# A nanobody against the helical face of an HPt domain-containing protein

The nanobody (VHH) covers a mostly helical surface of its target, an HPt domain-containing protein. Leucines and phenylalanines form a hydrophobic patch there, bordered by charged side chains, several of them acidic. All structures and changes in binding described here come from computer prediction rather than experiment.

Target sequence: MEQHYKLIRVRELADNDEEFVATLVGAFLEEVPEDAERLKKAVADKNYFEAYQAAHKMKPTIDLFELGVLDILIEVQDWGKFEKKEMDITNQLHTVLTAVENTVNEMKLDFNL

Starting nanobody: DVQLVESGGGLVNPGGSLRLSCAASGRTISRHIVGWFRQAPGKEREFVVAIDFEGLTLDAVSLEGRFTISRDNAKNTVYLQINSLRPEDTAVYYCASQEKVSLTISDEPSEYDYWGQGTLVTVSS

Predicted structure:
Amino acid sequence: MEQHYKLIRVRELADNDEEFVATLVGAFLEEVPEDAERLKKAVADKNYFEAYQAAHKMKPTIDLFELGVLDILIEVQDWGKFEKKEMDITNQLHTVLTAVENTVNEMKLDFNL
Amino acid sequence: DVQLVESGGGLVNPGGSLRLSCAASGRTISRHIVGWFRQAPGKEREFVVAIDFEGLTLDAVSLEGRFTISRDNAKNTVYLQINSLRPEDTAVYYCASQEKVSLTISDEPSEYDYWGQGTLVTVSS
Repeated sequence: MEQHYKLIRVRELADNDEEFVATLVGAFLEEVPEDAERLKKAVADKNYFEAYQAAHKMKPTIDLFELGVLDILIEVQDWGKFEKKEMDITNQLHTVLTAVENTVNEMKLDFNL
Repeated sequence: DVQLVESGGGLVNPGGSLRLSCAASGRTISRHIVGWFRQAPGKEREFVVAIDFEGLTLDAVSLEGRFTISRDNAKNTVYLQINSLRPEDTAVYYCASQEKVSLTISDEPSEYDYWGQGTLVTVSS
């Protein structure tokens, strides 16, 4: 039940084609966990460029499915983009990763996966 | 079976502009990522720009925004507008599309399944 994500914008783009909506959810499940793991590793390694790239790649998807953490993801992106060495972004990263995990679990339940 | 046919190439003067077209047949391409690549003589295929199903684009940073992609879904066609042409833009330009629906654009040629034959752009020096 769309608690951690929303499909309203996805349905608009899909012209309410529920098979295509399910295809887009499938693509989320294949792509976003990998991106999240790339981001997690990059932050842990203090690889600022990789963290920037991973967060930047996730932004359109996090926004489209309305996980509710886009602003926080942008903070993690900017930490990497500007090499904010003095900033501790552990809480922001955790919030993004938790949102992704909760969304993945809910999508699997909602689509019987 | 998706077929992609590029057109609009030719000889142009430096500083000029050119619009390339990529007409698709066999499938509606509006739900798939479509990209433009180019290959200069003796060089590897290079990413130029791509567009996804929601209209978001990814541009090659080195090209300084001189290349703009657009899509006309009614014509099942993608366009590449090339401005401020330079001799180093001389290349065969390729349109490519992914078979799989993907949420994010890749700049890697290996991620694209369908390719057109290419159209030659020559910028006089």

Numbering is sequential along each chain, without an antibody scheme. Each variant is built on the current lead, the best design so far, and compared with it.

## CDR3 and the helix carrying target Glu31

S102R replaces binder Ser102, which hydrogen-bonds to target Glu31. The modelled interaction gets stronger, and the variant becomes the current lead. Arg102 rests against Glu31, while binder Thr104 gains a backbone hydrogen bond to the same glutamate. A positive side chain probably suits this acidic stretch.

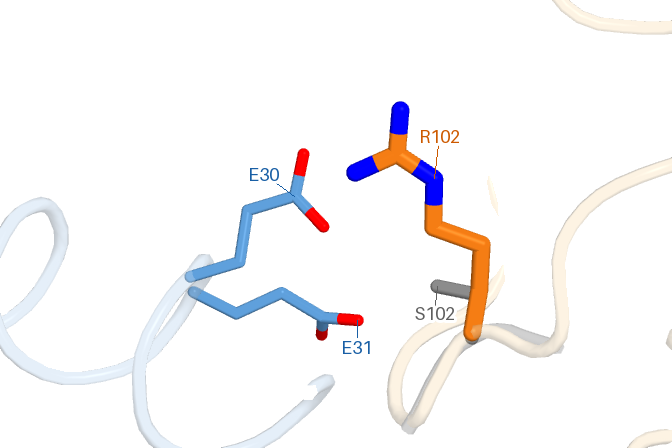
S102R beside target Glu30 and Glu31, with the old side chain in gray, the new one in orange and target residues in blue. In every panel, a dashed line is a polar contact in that particular model; the text goes by what most predictions agree on, which may be fewer bonds.

Binder Val101 sits against target Phe20 and Thr23, and V101Q makes it longer and polar. The predicted effect is negative, so valine stays. Gln101 keeps both partners and reaches target Leu24, and binder Glu54 meets target Leu64. The cost of placing an amide on a largely nonpolar surface may outweigh these additions.

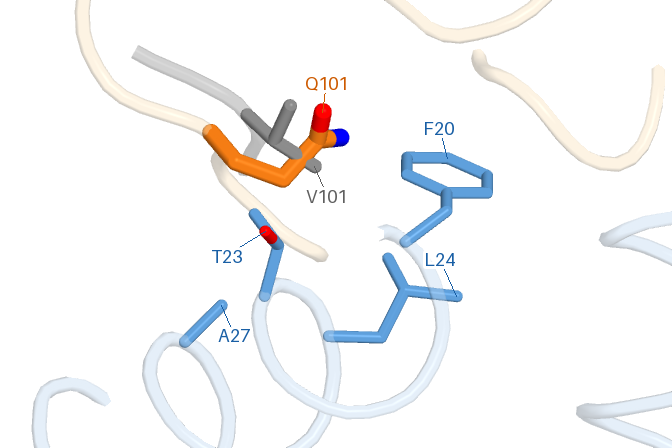
V101Q with target Phe20, Thr23, Leu24 and Ala27.

T104D puts a charge on binder position 104, where threonine hydrogen-bonds to target Glu31 and Lys57 and leans on the lysine. Predicted binding is essentially unchanged, and the mutation is not kept. Asp104 forms a salt bridge with Lys57 but also lies near target Glu31 and Asp35, so attraction and repulsion plausibly cancel.

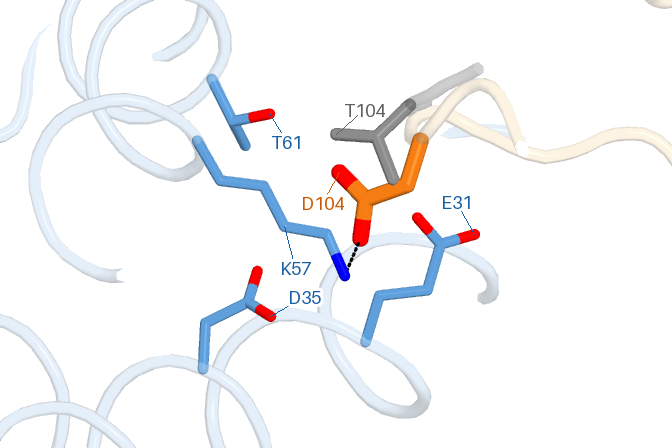
T104D among target Glu31, Asp35, Lys57 and Thr61.

## The hydrophobic patch and the loops around it

R31Y/F53W changes CDR1 and CDR2 together. Binder Arg31 forms a salt bridge with target Asp17 and lies against Phe20, while binder Phe53 covers target Leu13, Phe20 and Leu24. The pair is predicted to diminish binding sharply and is dropped. Neither new residue can be placed reliably. Lost charge pairing and extra bulk are both possible causes.

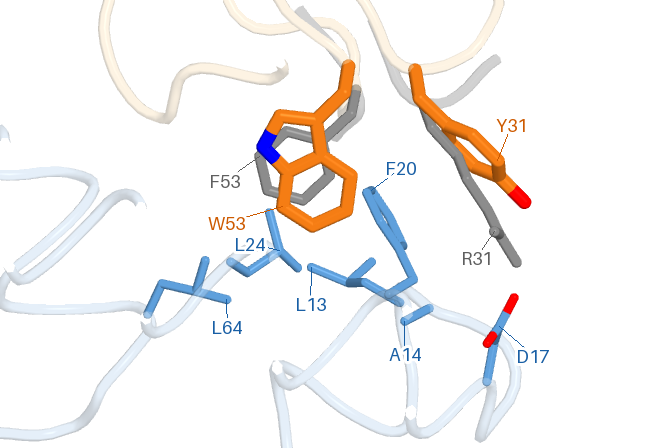
R31Y/F53W with target Leu13, Ala14, Asp17, Phe20, Leu24 and Leu64.

In CDR3, L103V shortens binder Leu103, which contacts target Ala27, Phe28, Glu31 and Phe65 and hydrogen-bonds to Glu31 through its backbone. The modelled interaction weakens, and leucine is retained. Val103 still reaches the hydrophobic patch, and new contacts appear elsewhere, including a salt bridge from binder Glu54 to target Arg9. However, binder Thr104 loses its hydrogen bond to target Lys57. The shorter side chain may make the nanobody settle in a less favorable position.

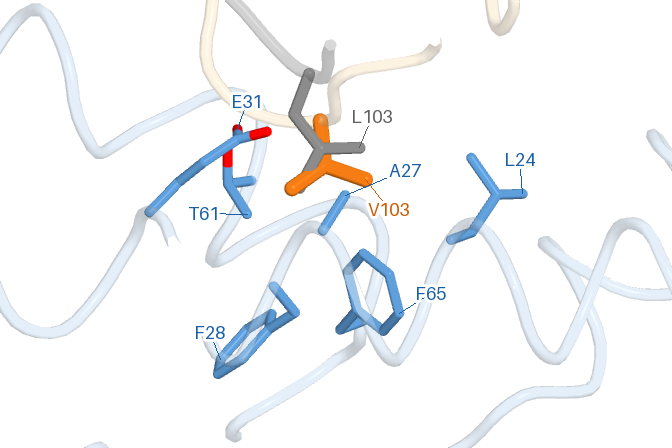
L103V with target Leu24, Ala27, Phe28, Glu31, Thr61 and Phe65.

V34T exchanges a methyl group for a hydroxyl at binder Val34, a CDR1 residue with no lasting target contact. The predicted effect is positive, making this the current lead. Thr34 does not engage the target either, so contacts do not explain the gain. An influence on loop shape is possible.

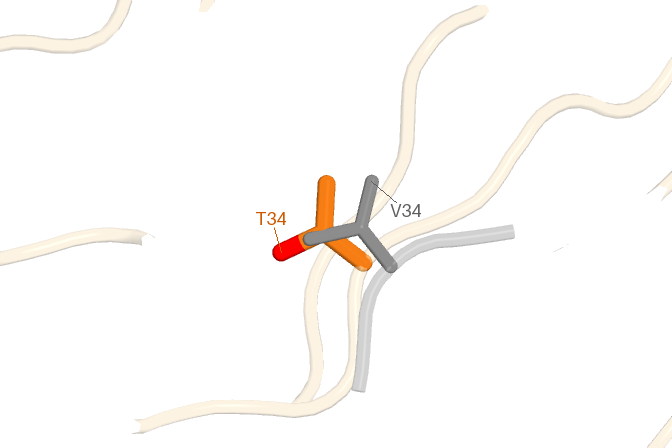
V34T, with no target residue near enough to be drawn.

V101W brings a large indole to the spot where binder Val101 meets target Phe20 and Thr23. The modelled interaction becomes far weaker, and the variant is set aside. No dependable binding geometry emerges, which suggests that tryptophan may not fit between CDR3 and the helix.

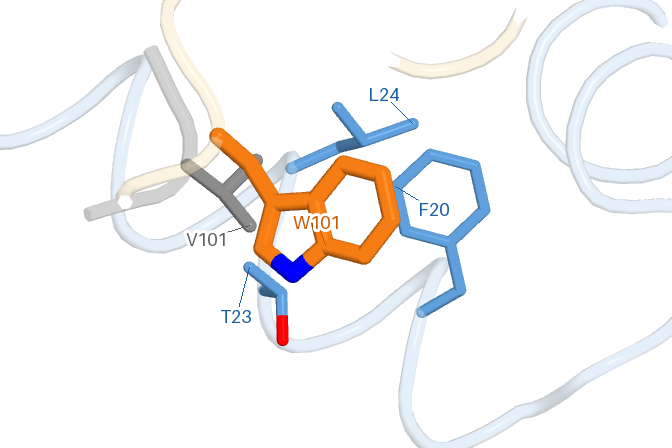
V101W beside target Phe20, Thr23 and Leu24.

E54R/V101L reverses the charge of binder Glu54, a CDR2 residue touching target Leu13 and Leu64, and enlarges binder Val101 over target Phe20 and Thr23. Together they are predicted to diminish binding, so neither is kept. Arg54 only grazes target Leu13, Pro60, Thr61 and Leu64, while Leu101 adds target Leu24 to the valine's partners. Looser CDR2 packing or crowding under CDR3 could be responsible.

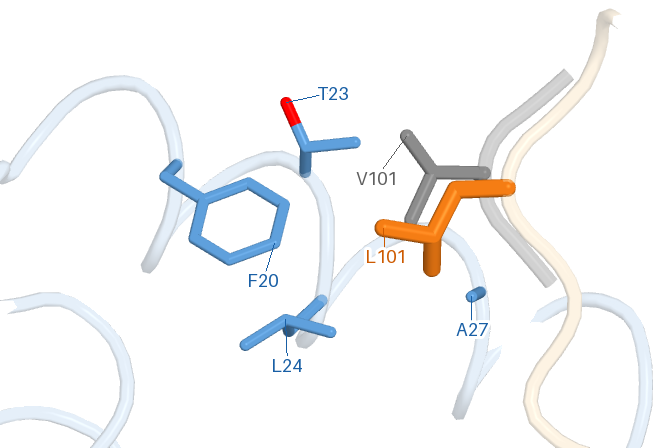
The V101L mutation of this pair, with target Phe20, Thr23, Leu24 and Ala27.

L103Y places an aromatic ring where binder Leu103 lies against target Ala27, Phe28 and Glu31. Its predicted effect is negative, and the current lead stands. Tyr103 keeps those contacts, reaches target Thr61 and hydrogen-bonds to the backbone of target Leu24, but binder Glu54 loses touch with target Leu13. Taken with the valine result, this suggests a site matched to leucine's size and shape.

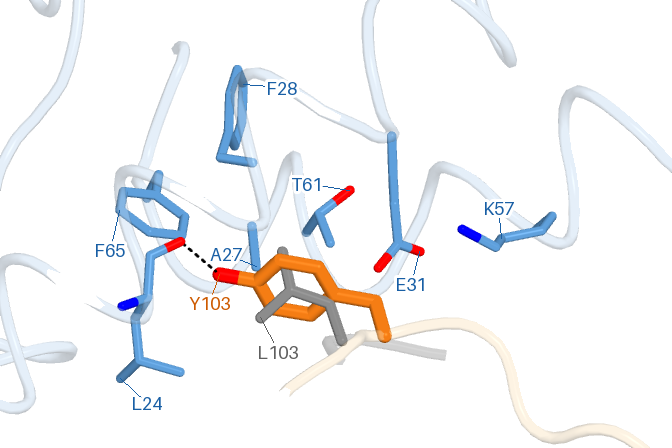
L103Y among target Leu24, Ala27, Phe28, Glu31, Lys57, Thr61 and Phe65.

R31L/V101Y removes the binder arginine that pairs with target Asp17 and rests on Phe20, along with the valine on target Phe20 and Thr23. Predicted binding falls steeply, and both mutations are discarded. The modelled arrangement is too uncertain to assign contacts. Either a missing salt bridge or an oversized ring at binder position 101 could account for the loss.

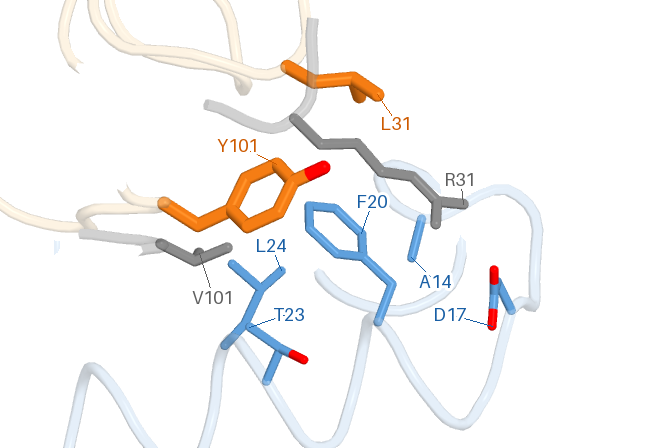
R31L/V101Y with target Ala14, Asp17, Phe20, Thr23 and Leu24.

## Charged positions around the patch

E54Q/E99K neutralizes binder Glu54, which touches target Leu13 and Leu64, and reverses the charge of binder Glu99, a CDR3 residue without a consistent partner on the target. The combination is predicted to boost binding and becomes the current lead. Gln54 touches the same leucines, and Lys99 finds no regular partner. A less negative nanobody may better complement the acidic surface, although the contribution of each mutation is unknown.

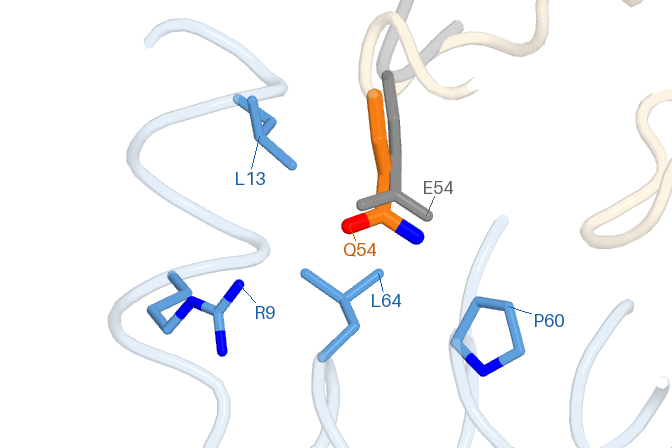
The E54Q mutation of this pair, with target Arg9, Leu13, Pro60 and Leu64.

L58K adds a positive charge in CDR2, where binder Leu58 has no persistent target contact. The predicted effect is neutral, so leucine remains. Lys58 also stays unengaged, though binder Arg31 now nestles against its salt-bridge partner, target Asp17. Extra positive charge apparently does not help at every position.

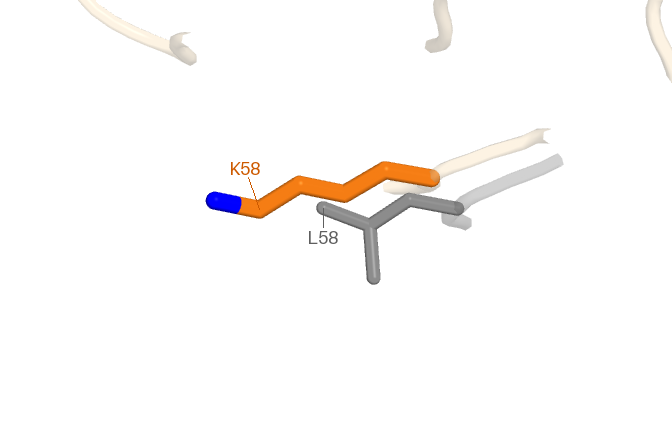
L58K, with no target residue within drawing range.

R31F changes only binder Arg31, the residue paired with target Asp17 and lying on Phe20. The modelled interaction gets much weaker, and arginine is kept. Phe31 still touches Phe20, but the salt bridge is gone, and binder Leu103 loses contact with target Phe65. Hydrophobic contact alone seems unable to replace the charge pair, which may also have mattered in the earlier double mutants lacking Arg31.

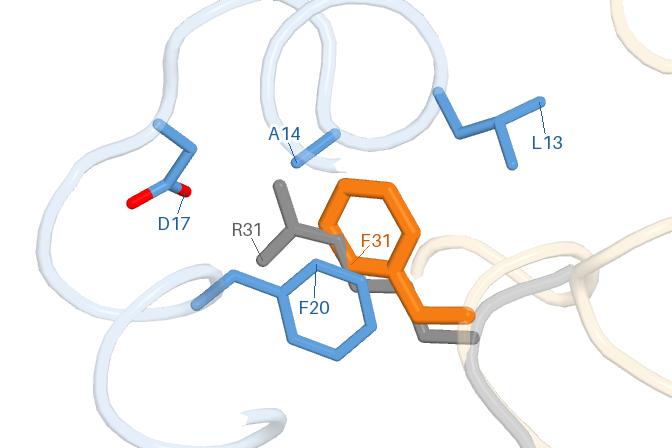
R31F with target Leu13, Ala14, Asp17 and Phe20.

R102G/T104I alters the polar part of CDR3. In the current lead, binder Arg102 forms a salt bridge with target Glu31 while lying near the like-charged Lys57, and binder Thr104 hydrogen-bonds to both. The predicted effect is strongly negative, and the pair is not carried forward. Gly102 hardly reaches Glu31. Ile104 contacts target Glu31, Asp35 and Lys57 and keeps its backbone hydrogen bond, but its side chain can form none. Binder Lys100 also switches its salt bridge from target Glu30 to Glu31. Lost polar bonds and a more flexible loop may both contribute.

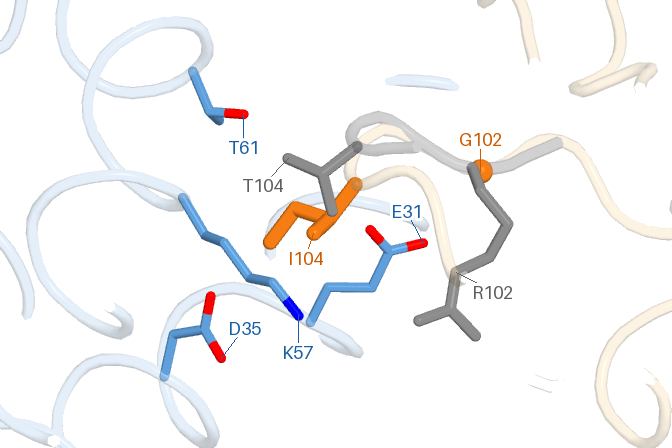
R102G/T104I with target Glu31, Asp35, Lys57 and Thr61.

## CDR2 near target Leu13 and Leu64

F53L/P109E trims binder Phe53, which lies on target Leu13, Leu24 and Leu64, and replaces binder Pro109, a CDR3 residue with no stable target contact. The modelled interaction strengthens, and this variant takes over as the current lead. Leu53 sits against target Leu13 and Phe20, while Glu109 remains unengaged. The contacts give no clear explanation: leucine may fit more easily, or losing the proline may relax CDR3.

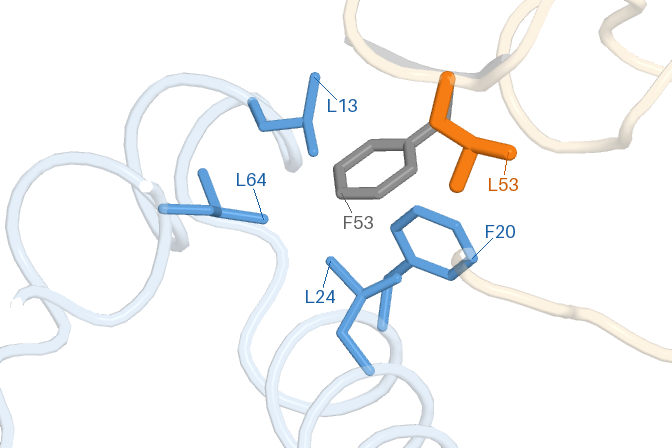
The F53L mutation of this pair, with target Leu13, Phe20, Leu24 and Leu64.

Binder Gln54 now hydrogen-bonds to the backbone of target Pro60 and touches Leu64, and Q54F swaps its amide for a ring. This is predicted to diminish binding, so glutamine stays. Phe54 contacts target Leu13, Pro60 and Leu64 but cannot make the hydrogen bond, and binder Leu103 trades target Phe65 for Glu31. The ring's bulk may shift the interface.

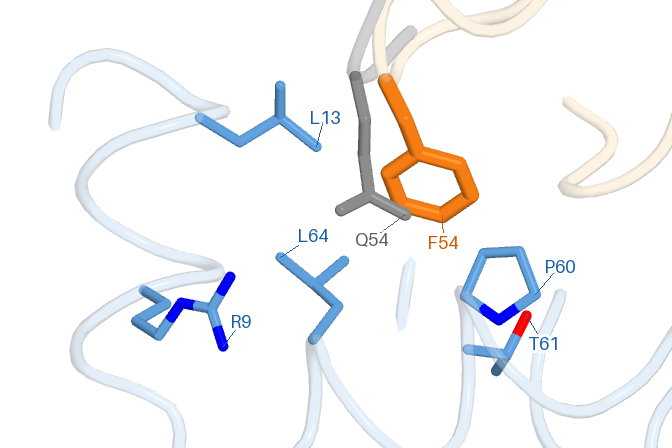
Q54F with target Arg9, Leu13, Pro60, Thr61 and Leu64.

Q54R/K100R substitutes arginine both for binder Gln54, next to target Pro60 and Leu64, and for binder Lys100, which pairs with target Glu30. The modelled interaction gets weaker, and neither mutation is adopted. Arg54 preserves the hydrogen bond to the Pro60 backbone and touches target Leu13, Pro60 and Leu64, while Arg100 keeps the salt bridge. Contacts therefore do not explain the loss. Both variants containing Arg54 fare worse, but each carries a second mutation.

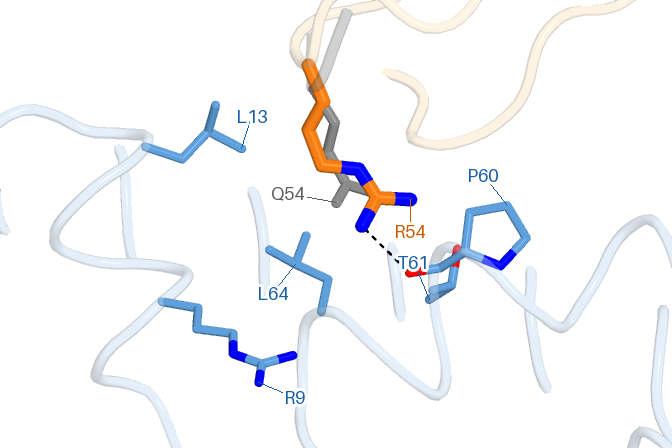
The Q54R mutation of this pair, with target Arg9, Leu13, Pro60, Thr61 and Leu64.

## The whole interface

The best design overall carries V34T/F53L/E54Q/E99K/S102R/P109E. Its predicted binding is far stronger than that of the starting nanobody, and its interface is modelled with confidence.

Final nanobody: DVQLVESGGGLVNPGGSLRLSCAASGRTISRHITGWFRQAPGKEREFVVAIDLQGLTLDAVSLEGRFTISRDNAKNTVYLQINSLRPEDTAVYYCASQKKVRLTISDEESEYDYWGQGTLVTVSS

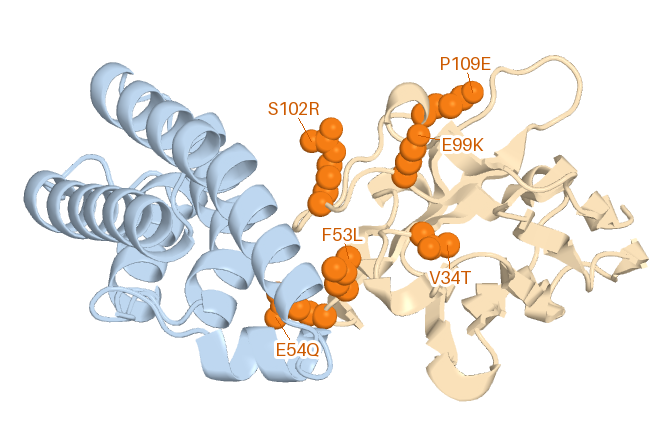
The final complex, with the target in pale blue, the binder in pale orange and side chains that differ from the start as orange spheres.

The predictions favor moderately sized aliphatic side chains on the hydrophobic patch. Binder Val101 covers target Phe20 and Thr23, and binder Leu103 covers target Ala27, Phe28 and Phe65. Binder Leu53, introduced together with Glu109, lies on target Leu13 and Phe20.

Around the patch, they favor positive residues facing the target's acids: binder Arg31 at Asp17, Lys100 at Glu30 and Arg102 at Glu31. Neutral hydrogen-bonding groups suit the mixed surroundings, with binder Thr104 linking target Glu31 and Lys57, and binder Gln54 reaching the backbone of target Pro60.

On the binder, the predictions argue against removing Arg31, enlarging Val101, changing Leu103 to valine or tyrosine, placing bulky residues at position 54, or stripping the polar side chains from positions 102 and 104 together. Several variants touch more of the target yet are predicted to bind less well, so matching size and charge appears to matter more here than adding contacts.